# Redesigning a minibinder for an Anaerovibrio Rho guanine nucleotide exchange factor

Target sequence: MYKVKVVTSGFQKDLKGKREKVAHLAEGQYHFRNNKHYVKYNDSDLDKENVIATTIKTDGGKLTIFRRGAVDTEMIFLHGEMTHTSYHTPYGPMELEINTRQLEINMDEVGGQGEIDLFYDLAVNGSPVGEYELHIKISNAGK

Starting binder: MSAKERFIDAGEEIAKLYGLDVKVEEDEKRQIVTLDFSKNGKSVTTMVVDFRNPEEAEKLAMTYFVRLIIKYNENKSFRN

This is the structural model for those sequences.
């Protein structure tokens, strides 16, 4: 188990084509268990009263990002593949389609570090939601 | 419950979940509902749905709510 710094950069394109760029630095923990890499960190950004607990899980090919907050989400990514997930929302249950256009994962359990680059599209019931990028850099904090 | 009422109710509920203020505006002539979400006086997002075609309204409402959820779950860290 390592203490780590997690740097995330996200890009999304809204319905009008406007790009939005975001970046975040958090402290978290990295461990390797059952041949899988786990990175856990807390996020408290737009709304400091509501903490989002994030778990990144990967075996190097499949990426799962679980976020526990006001609305819990789980997203599964496989390079070049379509996956599905359900959100339970005030507007009802919604079936999301996740099209992973590109996923690169480079994890180093010996060094307690890694890098993830992800490009994906979302749709709900066949209607496009948006295009997204997520870039995650994990570095050993040495504590 | 009407499609408008469901949209408004869901908007008010998700605003509570994320600690947002929501302002509801209805244009009865055009059958348009606008939900304007803000935090500390700063605009977060605006949803504008025309309910004259319920099927198209439902599709758009779903995309709006998904985008808001993703914004708060994926996009936690701002700034810079």
């Amino acid at each position: 188990m390592y203490k780590v710094k997690v740097v995330t950069s996200g890009f999304q394109k809204d319905l009008k084509g406007k790009r939005e760029k975001v970046a975040h630095l958090a402290e978290g923990q990295y461990h390797f268990r059952n041949n899988k890499h786990y990175v856990k960190y807390n996020d408290s950004d737009l709304d400091k009263e509501n903490v989002i607990a994030t778990t990144i899980k990967t075996d190097g090919g499949k990426l799962t990002i679980f976020r526990r907050g006001a609305v819990d989400t789980e997203m599964i990514f496989l390079h070049g593949e379509m996956t599905h997930t359900s959100y339970h929302t005030p507007y009802g249950p919604m079936e999301l389609e996740i099209n992973t256009r590109q996923l690169e994962i480079n994890m180093d359990e010996v060094g307690g570090q890694g890098e993830i680059d992800l490009f994906y599209d979302l749709a709900v019931n066949g209607s496009p939601v948006g295009e997204y990028e997520l870039h995650i850099k994990i570095s050993n904090a040495g504590k | 419950m009407s499609a408008k009422e469901r949209f408004i109710d869901a908007g008010e509920e998700i605003a509570k979940l994320y600690g947002l203020d929501v302002k509801v505006e209805e244009d009865e002539k055009r059958q348009i509902v606008t939900l304007d979400f803000s935090k500390n006086g700063k605009s977060v997002t605006t949803m504008v749905v025309d309910f004259r075609n319920p099927e198209e309204a439902e599709k758009l409402a779903m995309t709006y709510f998904v985008r808001l959820i993703i914004k708060y779950n994926e996009n936690k860290s701002f700034r810079n």

Every structure and binding outcome here is computed, not measured.

## Trial 1: R to Q at position 67, K to F at position 76

Are these replacements likely to improve, impair or maintain binding?

Result: They likely improve it, and the variant becomes the running best.

In the binder's second helix, Q67 keeps a hydrogen bond to the backbone of target V129 but gives up arginine's other contacts. Loop position 76 moves from target D43 and D45 to F11, Q12 and Y132. That aromatic company plausibly suits phenylalanine, though either replacement could be responsible.

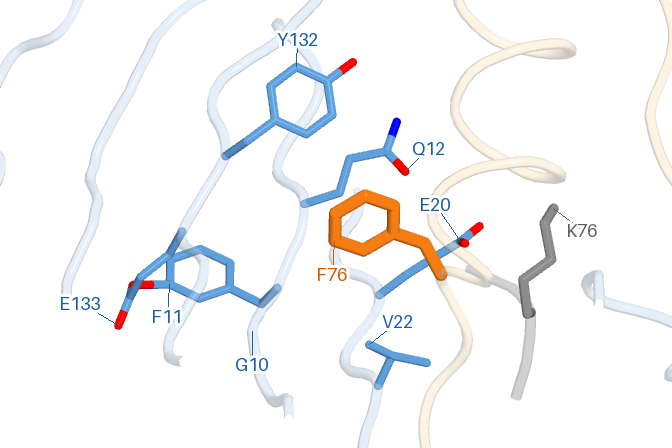
K to F at position 76 near target F11, Q12 and Y132, with the old binder overlaid on the new pose (old side chain gray, new orange, target blue). Each close-up shows one of several predicted models, with close polar atoms joined by dashes; a bond that most other predictions lack is treated as absent in the text.

## Trial 2: A to L at position 10, E to H at position 74

Is this variant predicted to bind more weakly than the running best, or more strongly?

Result: Much more weakly, most likely.

Binder H74 gains hydrogen bonds to target T73 and Y87 but loses glutamate's salt bridge to R67. In the first helix, L10 loses target P90, while binder E58 and A61 let go of Y91. The larger leucine may crowd this target loop.

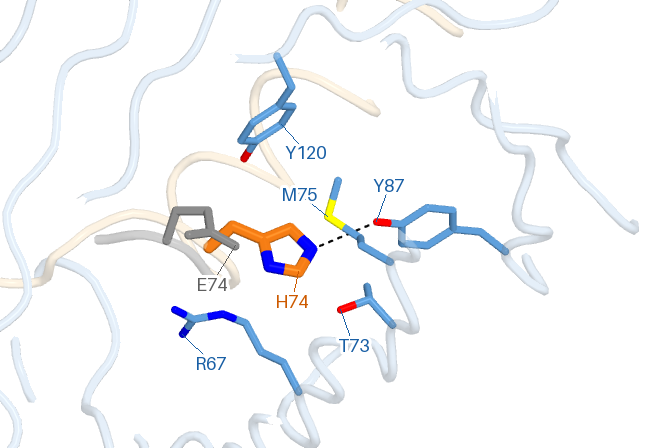
E to H at position 74, with target R67, T73, M75 and Y87.

## Trial 3: F to L at position 65, F to L at position 76

Which word fits the predicted binding: stronger or weaker?

Result: Weaker, by a wide margin.

Binder F65, in the second helix, rests against target Y91 and M94, whereas leucine makes no lasting contact. L76 keeps target Q12 and Y132 but loses F11. Leucine is hydrophobic too, so the missing ingredient may be the reach and flat face of a ring.

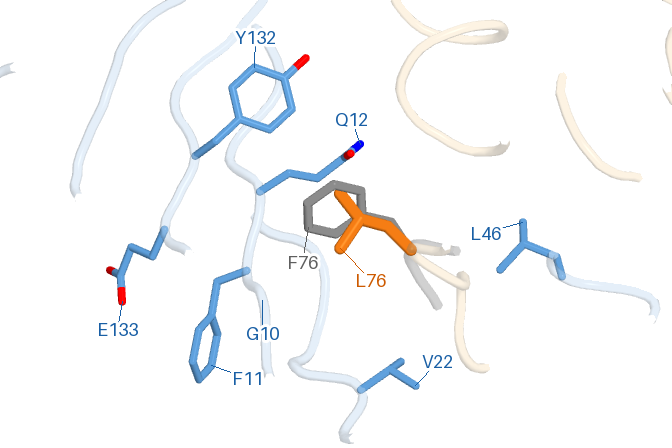
F to L at position 76, with target F11, Q12 and Y132.

## Trial 4: A to E at position 61, Y to L at position 72

What is the expected outcome relative to the running best?

Result: Binding is likely much impaired.

Binder A61 nestles against target Y91, and Y72 lies along D45, L46 and D47, hydrogen bonding to D47. Neither replacement holds a steady contact, and the binder shifts. A charged glutamate may be a poor fit where a methyl group meets a ring.

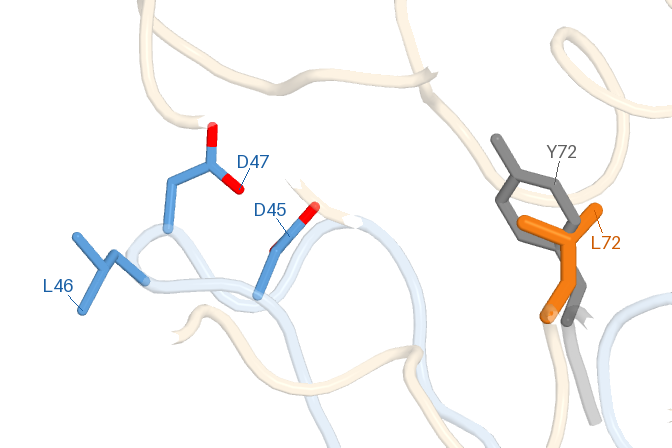
Y to L at position 72, with target D45, L46 and D47.

## Trial 5: K to R at position 39, E to D at position 58, F to I at position 78

How should this variant rank against the running best?

Result: Below it in predicted binding.

On the binder's second strand, R39 preserves the salt bridges to target D47 and E49. The shorter D58 still hydrogen bonds to target Y91 but no longer leans against it. Loop position 78 swaps target R19 for K21. These modest changes reveal no single cause.

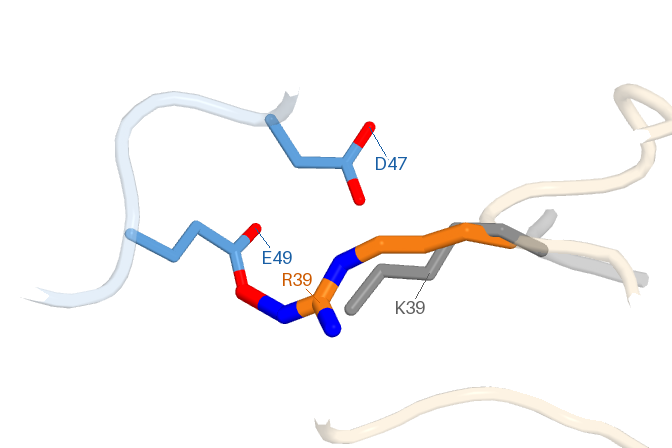
K to R at position 39, with target D47 and E49.

## Trial 6: K to Q at position 39, F to W at position 65

Is this pair an upgrade?

Result: No, it is a predicted downgrade.

Neutral Q39 cannot form lysine's salt bridges to target D47 and E49. Binder W65 still meets target Y91 and M94, but the pose shifts and Y72 loses target D45 and L46. Lost charge, added bulk or both could be to blame.

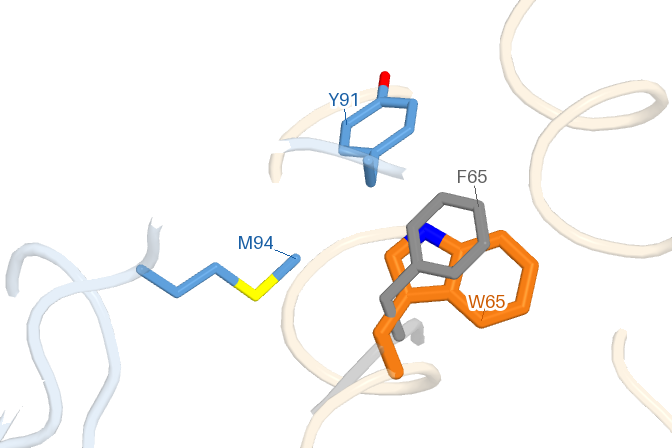
F to W at position 65, with target Y91 and M94.

## Trial 7: I to F at position 14, V to M at position 66

Should we expect improved, impaired or unchanged binding?

Result: Likely improved, and both replacements join the running best.

Binder F14, in the first helix, touches target P90 as isoleucine does. In the second helix, V66 reaches target V124 and V129, while M66 reaches Y87, M94, L96 and V129. A long, flexible side chain plausibly fills this hydrophobic patch better, although its effect cannot be separated from that of F14.

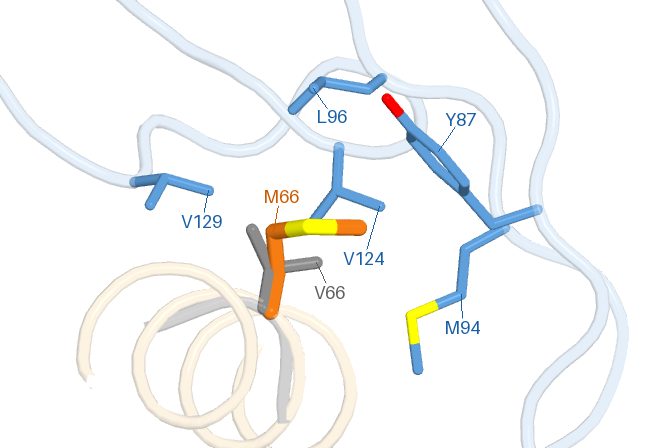
V to M at position 66, with target Y87, M94, L96, V124 and V129.

## Trial 8: F to I at position 14, L to E at position 17, F to L at position 78

Are these replacements expected to weaken binding or strengthen it?

Result: Most likely weaken it greatly.

Binder I14 keeps target P90, and L78 keeps R19. The clearest change is in the first helix, where L17 rests on target A70 but E17 only grazes A70, V71 and P90. Those nonpolar residues offer a carboxylate no partner, which may contribute.

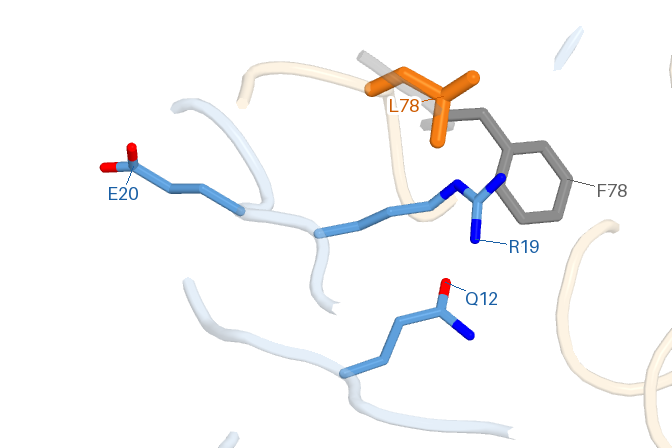
F to L at position 78, with target Q12, R19 and E20.

## Trial 9: A to Y at position 61, F to Y at position 65

Stronger or weaker: which describes the modelled binding?

Result: Far weaker.

Binder Y61 gains a hydrogen bond to the backbone of target Y91, but R6 loses its own. Y65 no longer holds target Y91 or M94, and binder E58 stops leaning on Y91. The space around that ring may be too tight for the added atoms.

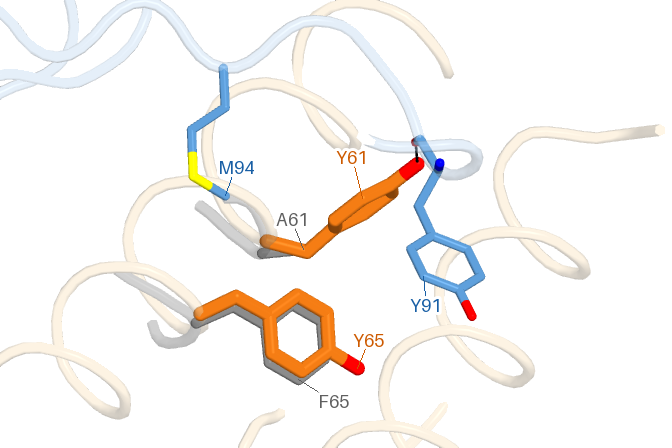
A to Y at position 61 and F to Y at position 65, with target Y91 and M94.

## Trial 10: Y to G at position 72, F to H at position 76

What binding outcome is expected here?

Result: Likely comparable to the running best, which stays in place.

Binder G72 gives up target D45 and L46 and only brushes I52. H76 leaves target Y132 for H24, D43 and I52, hydrogen bonding to D43. The new contacts may offset the losses, and neither original ring appears indispensable.

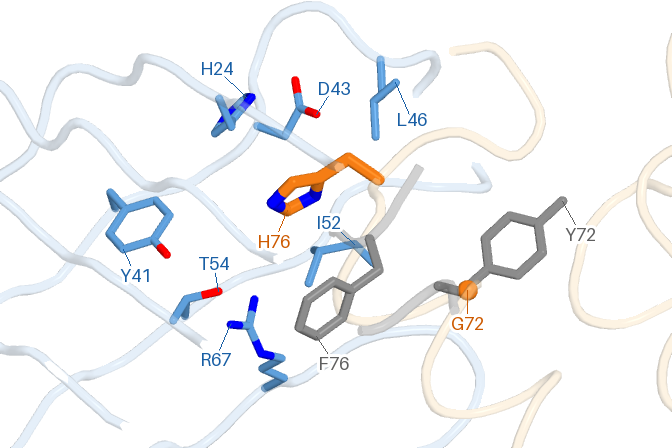
Y to G at position 72 and F to H at position 76 near target H24, D43, L46 and I52, with the old binder overlaid on the new pose.

## Trial 11: E to M at position 13, I to V at position 69, F to E at position 78

Where should this variant rank in predicted binding?

Result: Below the running best.

Binder M13 stays on target P90, and E78 gains a salt bridge to R19. In the second helix, the shorter V69 keeps target V71 but loses T89, and binder R6 loses its hydrogen bond to the backbone of Y91. These losses may outweigh an exposed charge pair.

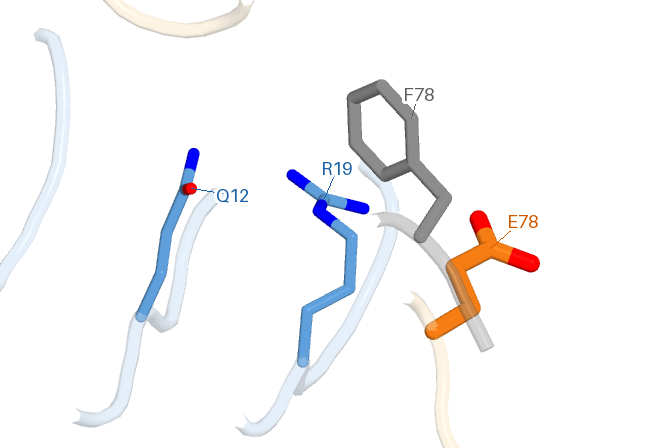
F to E at position 78, with target Q12 and R19.

## Trial 12: K to Y at position 71, N to M at position 75

Is this variant an upgrade over the running best?

Result: No, it is a predicted sideways move and is not kept.

Binder K71 touches target L46, while Y71 finds no regular partner. In the loop, M75 trades asparagine's hydrogen bond to target D43 for contact with Q12. This part of the binder seems fairly tolerant.

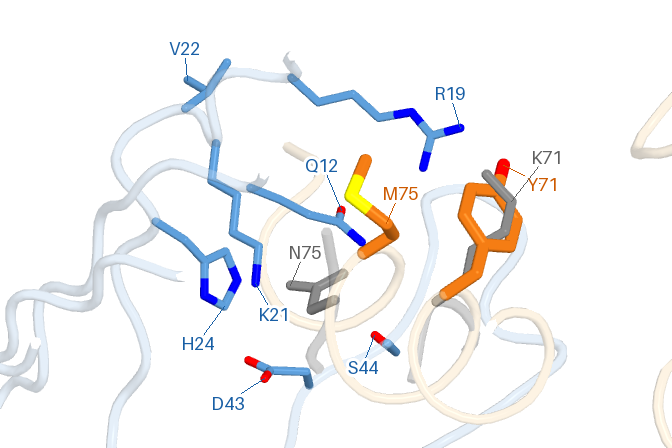
K to Y at position 71 and N to M at position 75, with target Q12 and D43.

## Trial 13: F to Y at position 14, K to E at position 59

Is binding likely to improve, suffer or hold steady?

Result: It likely suffers badly.

Binder Y14 still touches target P90, and position 59 only skims S127 with either charge. Binder R6 loses its hydrogen bond to the backbone of target Y91, and E13 loses P90. The new hydroxyl may disturb the first helix, but the contacts do not explain so large a drop.

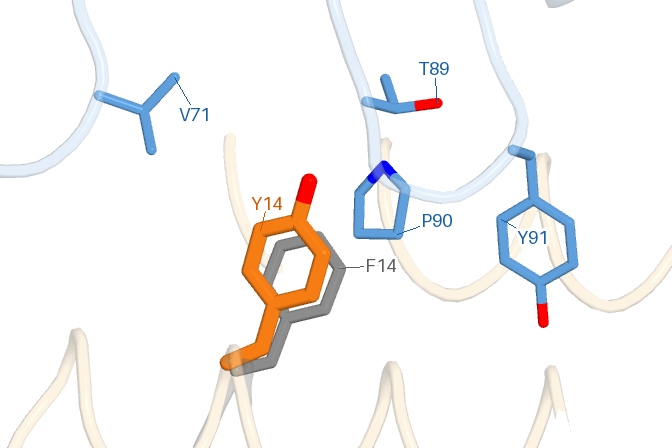
F to Y at position 14, with target V71, T89, P90 and Y91.

## Trial 14: F to W at position 65, M to R at position 66, F to M at position 78

Is this variant expected to bind more weakly or more strongly?

Result: Much more weakly, most likely.

No reliable binding arrangement emerges, so the new contacts are unknown. Binder M66 sits among target Y87, M94, L96 and V129, where burying arginine's charge would plausibly be costly. The bulkier W65 may add to the problem.

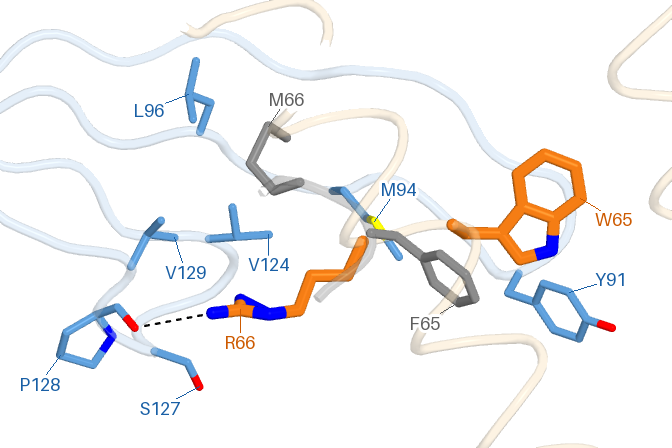
F to W at position 65 and M to R at position 66, with target Y91, M94, L96 and V129.

## Trial 15: A to L at position 10, F to R at position 78

Is stronger or weaker the word for the predicted binding?

Result: Weaker, and greatly so.

Binder R78 loses phenylalanine's contact with target R19, perhaps through charge repulsion. L10 still touches target Y91, but binder R6 loses its hydrogen bond there, and E13 and F14 lose P90. As in trial 2, leucine may be pushing this target loop away.

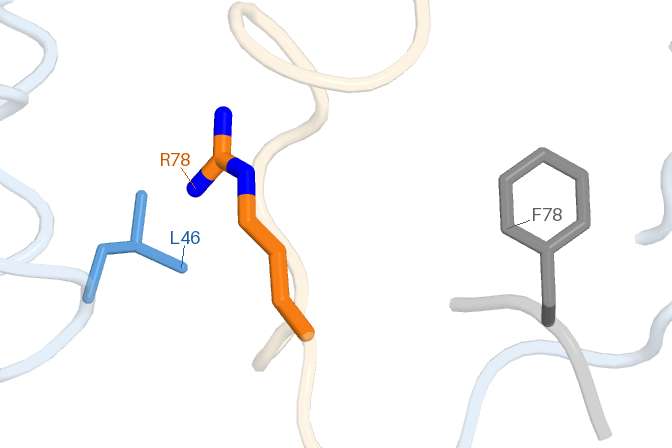
F to R at position 78 with target L46, the old binder overlaid on the new pose.

## Trial 16: M to Q at position 62, N to Q at position 73, E to W at position 74

What outcome should we expect against the running best?

Result: Binding is likely improved, and all three replacements are carried forward.

In the second helix, binder Q62 keeps target Y91 and M94 and gains a hydrogen bond to N125. Q73 retains its bond to the backbone of target V71 and reaches I52 and G69. W74 gives up the salt bridge to target R67 but lies against I65, R67 and M75, a largely nonpolar surface that should suit a broad ring. The credit cannot be divided.

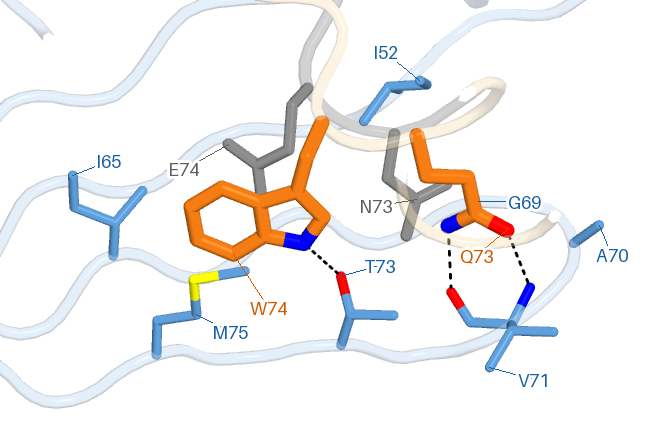
N to Q at position 73 and E to W at position 74, with target I52, I65, G69, V71 and M75.

## Trial 17: F to I at position 14, T to V at position 63, W to D at position 74

How does this variant rank against the running best?

Result: Lower in predicted binding.

Binder I14 keeps target P90, and V63 makes firmer contact with S127 and V129. D74 restores a salt bridge to target R67 but loses I65 and M75, and the pose shifts. Covering that surface may matter more than pairing the charge.

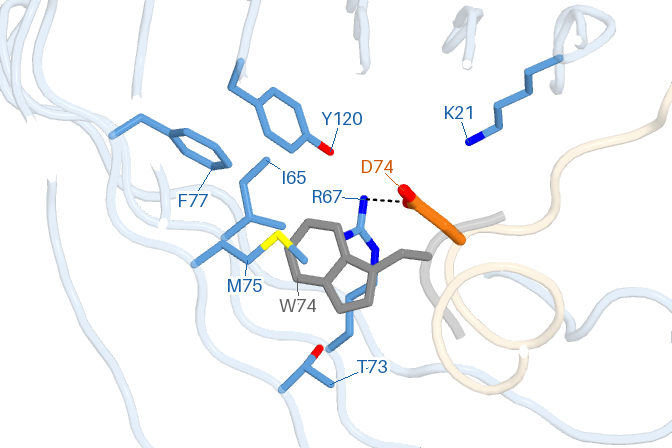
W to D at position 74, with target K21, I65, R67 and M75.

## Trial 18: K to Y at position 39, F to N at position 78

Do these replacements make an upgrade?

Result: No, they make a predicted downgrade.

Binder Y39 loses the salt bridge to target E49, while position 78 has no lasting contact before or after. Elsewhere, binder Y72 loses its backbone hydrogen bond to target L46. Lysine may help anchor this acidic target loop.

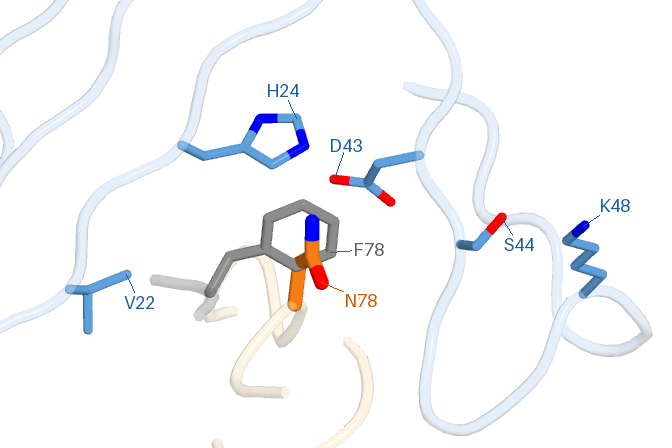
F to N at position 78, with target V22, H24, D43, S44 and K48.

## Trial 19: M to L at position 66, Q to K at position 73, R to E at position 79

Will these replacements likely improve, impair or maintain binding?

Result: They likely impair it severely.

Binder L66 gains target V129 but loses Y87 and M94. K73 keeps its hydrogen bonds but loses target I52 and G69, and brings a positive charge near R67. At the binder's tail, E79 breaks the salt bridge to target E20. Any of these could contribute.

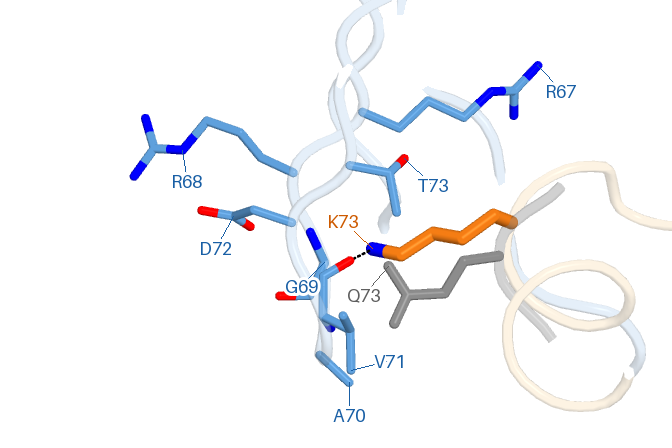
Q to K at position 73, with target R67, G69, V71 and T73.

## What this target wants from a binder

The best design comes from trial 16 and includes the replacements from trials 1 and 7. It is predicted to bind far better than the start, with a confidently modelled interface.

Final binder: MSAKERFIDAGEEFAKLYGLDVKVEEDEKRQIVTLDFSKNGKSVTTMVVDFRNPEEAEKLAQTYFMQLIIKYQWNFSFRN

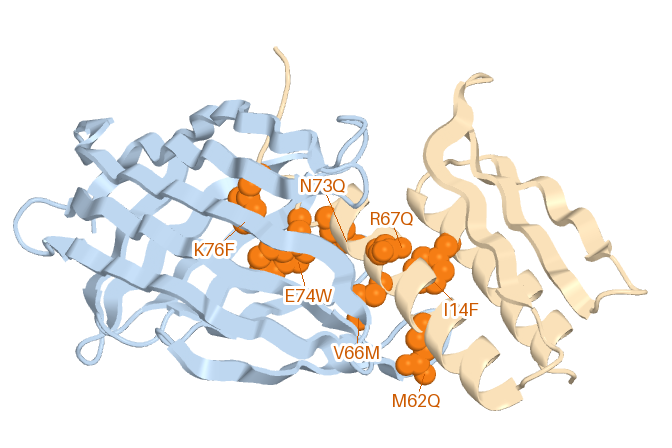
The final complex, with the target pale blue, the binder pale orange and side chains that differ from the start as orange spheres.

Since replacements always come in groups, preferences at single positions are inferences. The predictions favor a close fit around target P90 and Y91: small alanines at binder positions 10 and 61, phenylalanines at 14 and 65, and hydrogen bonds from R6 and E58. Beside this, they favor nonpolar L17 and I69 against target A70, V71 and T89, and a long hydrophobic M66 among Y87, M94 and L96.

Further out, they favor glutamines at binder positions 62, 67 and 73, a broad ring at 74 over target I65, R67 and M75, and positive K39 and R79 facing target E49 and E20. Binder positions 71, 72, 75 and 76 tolerate some changes, though not every combination.

The predictions argue against enlarging binder positions 10 and 61, replacing F65 even with another aromatic residue, and putting a charge at 17 or 66. They also caution against trading a snug nonpolar fit for an extra hydrogen bond or salt bridge.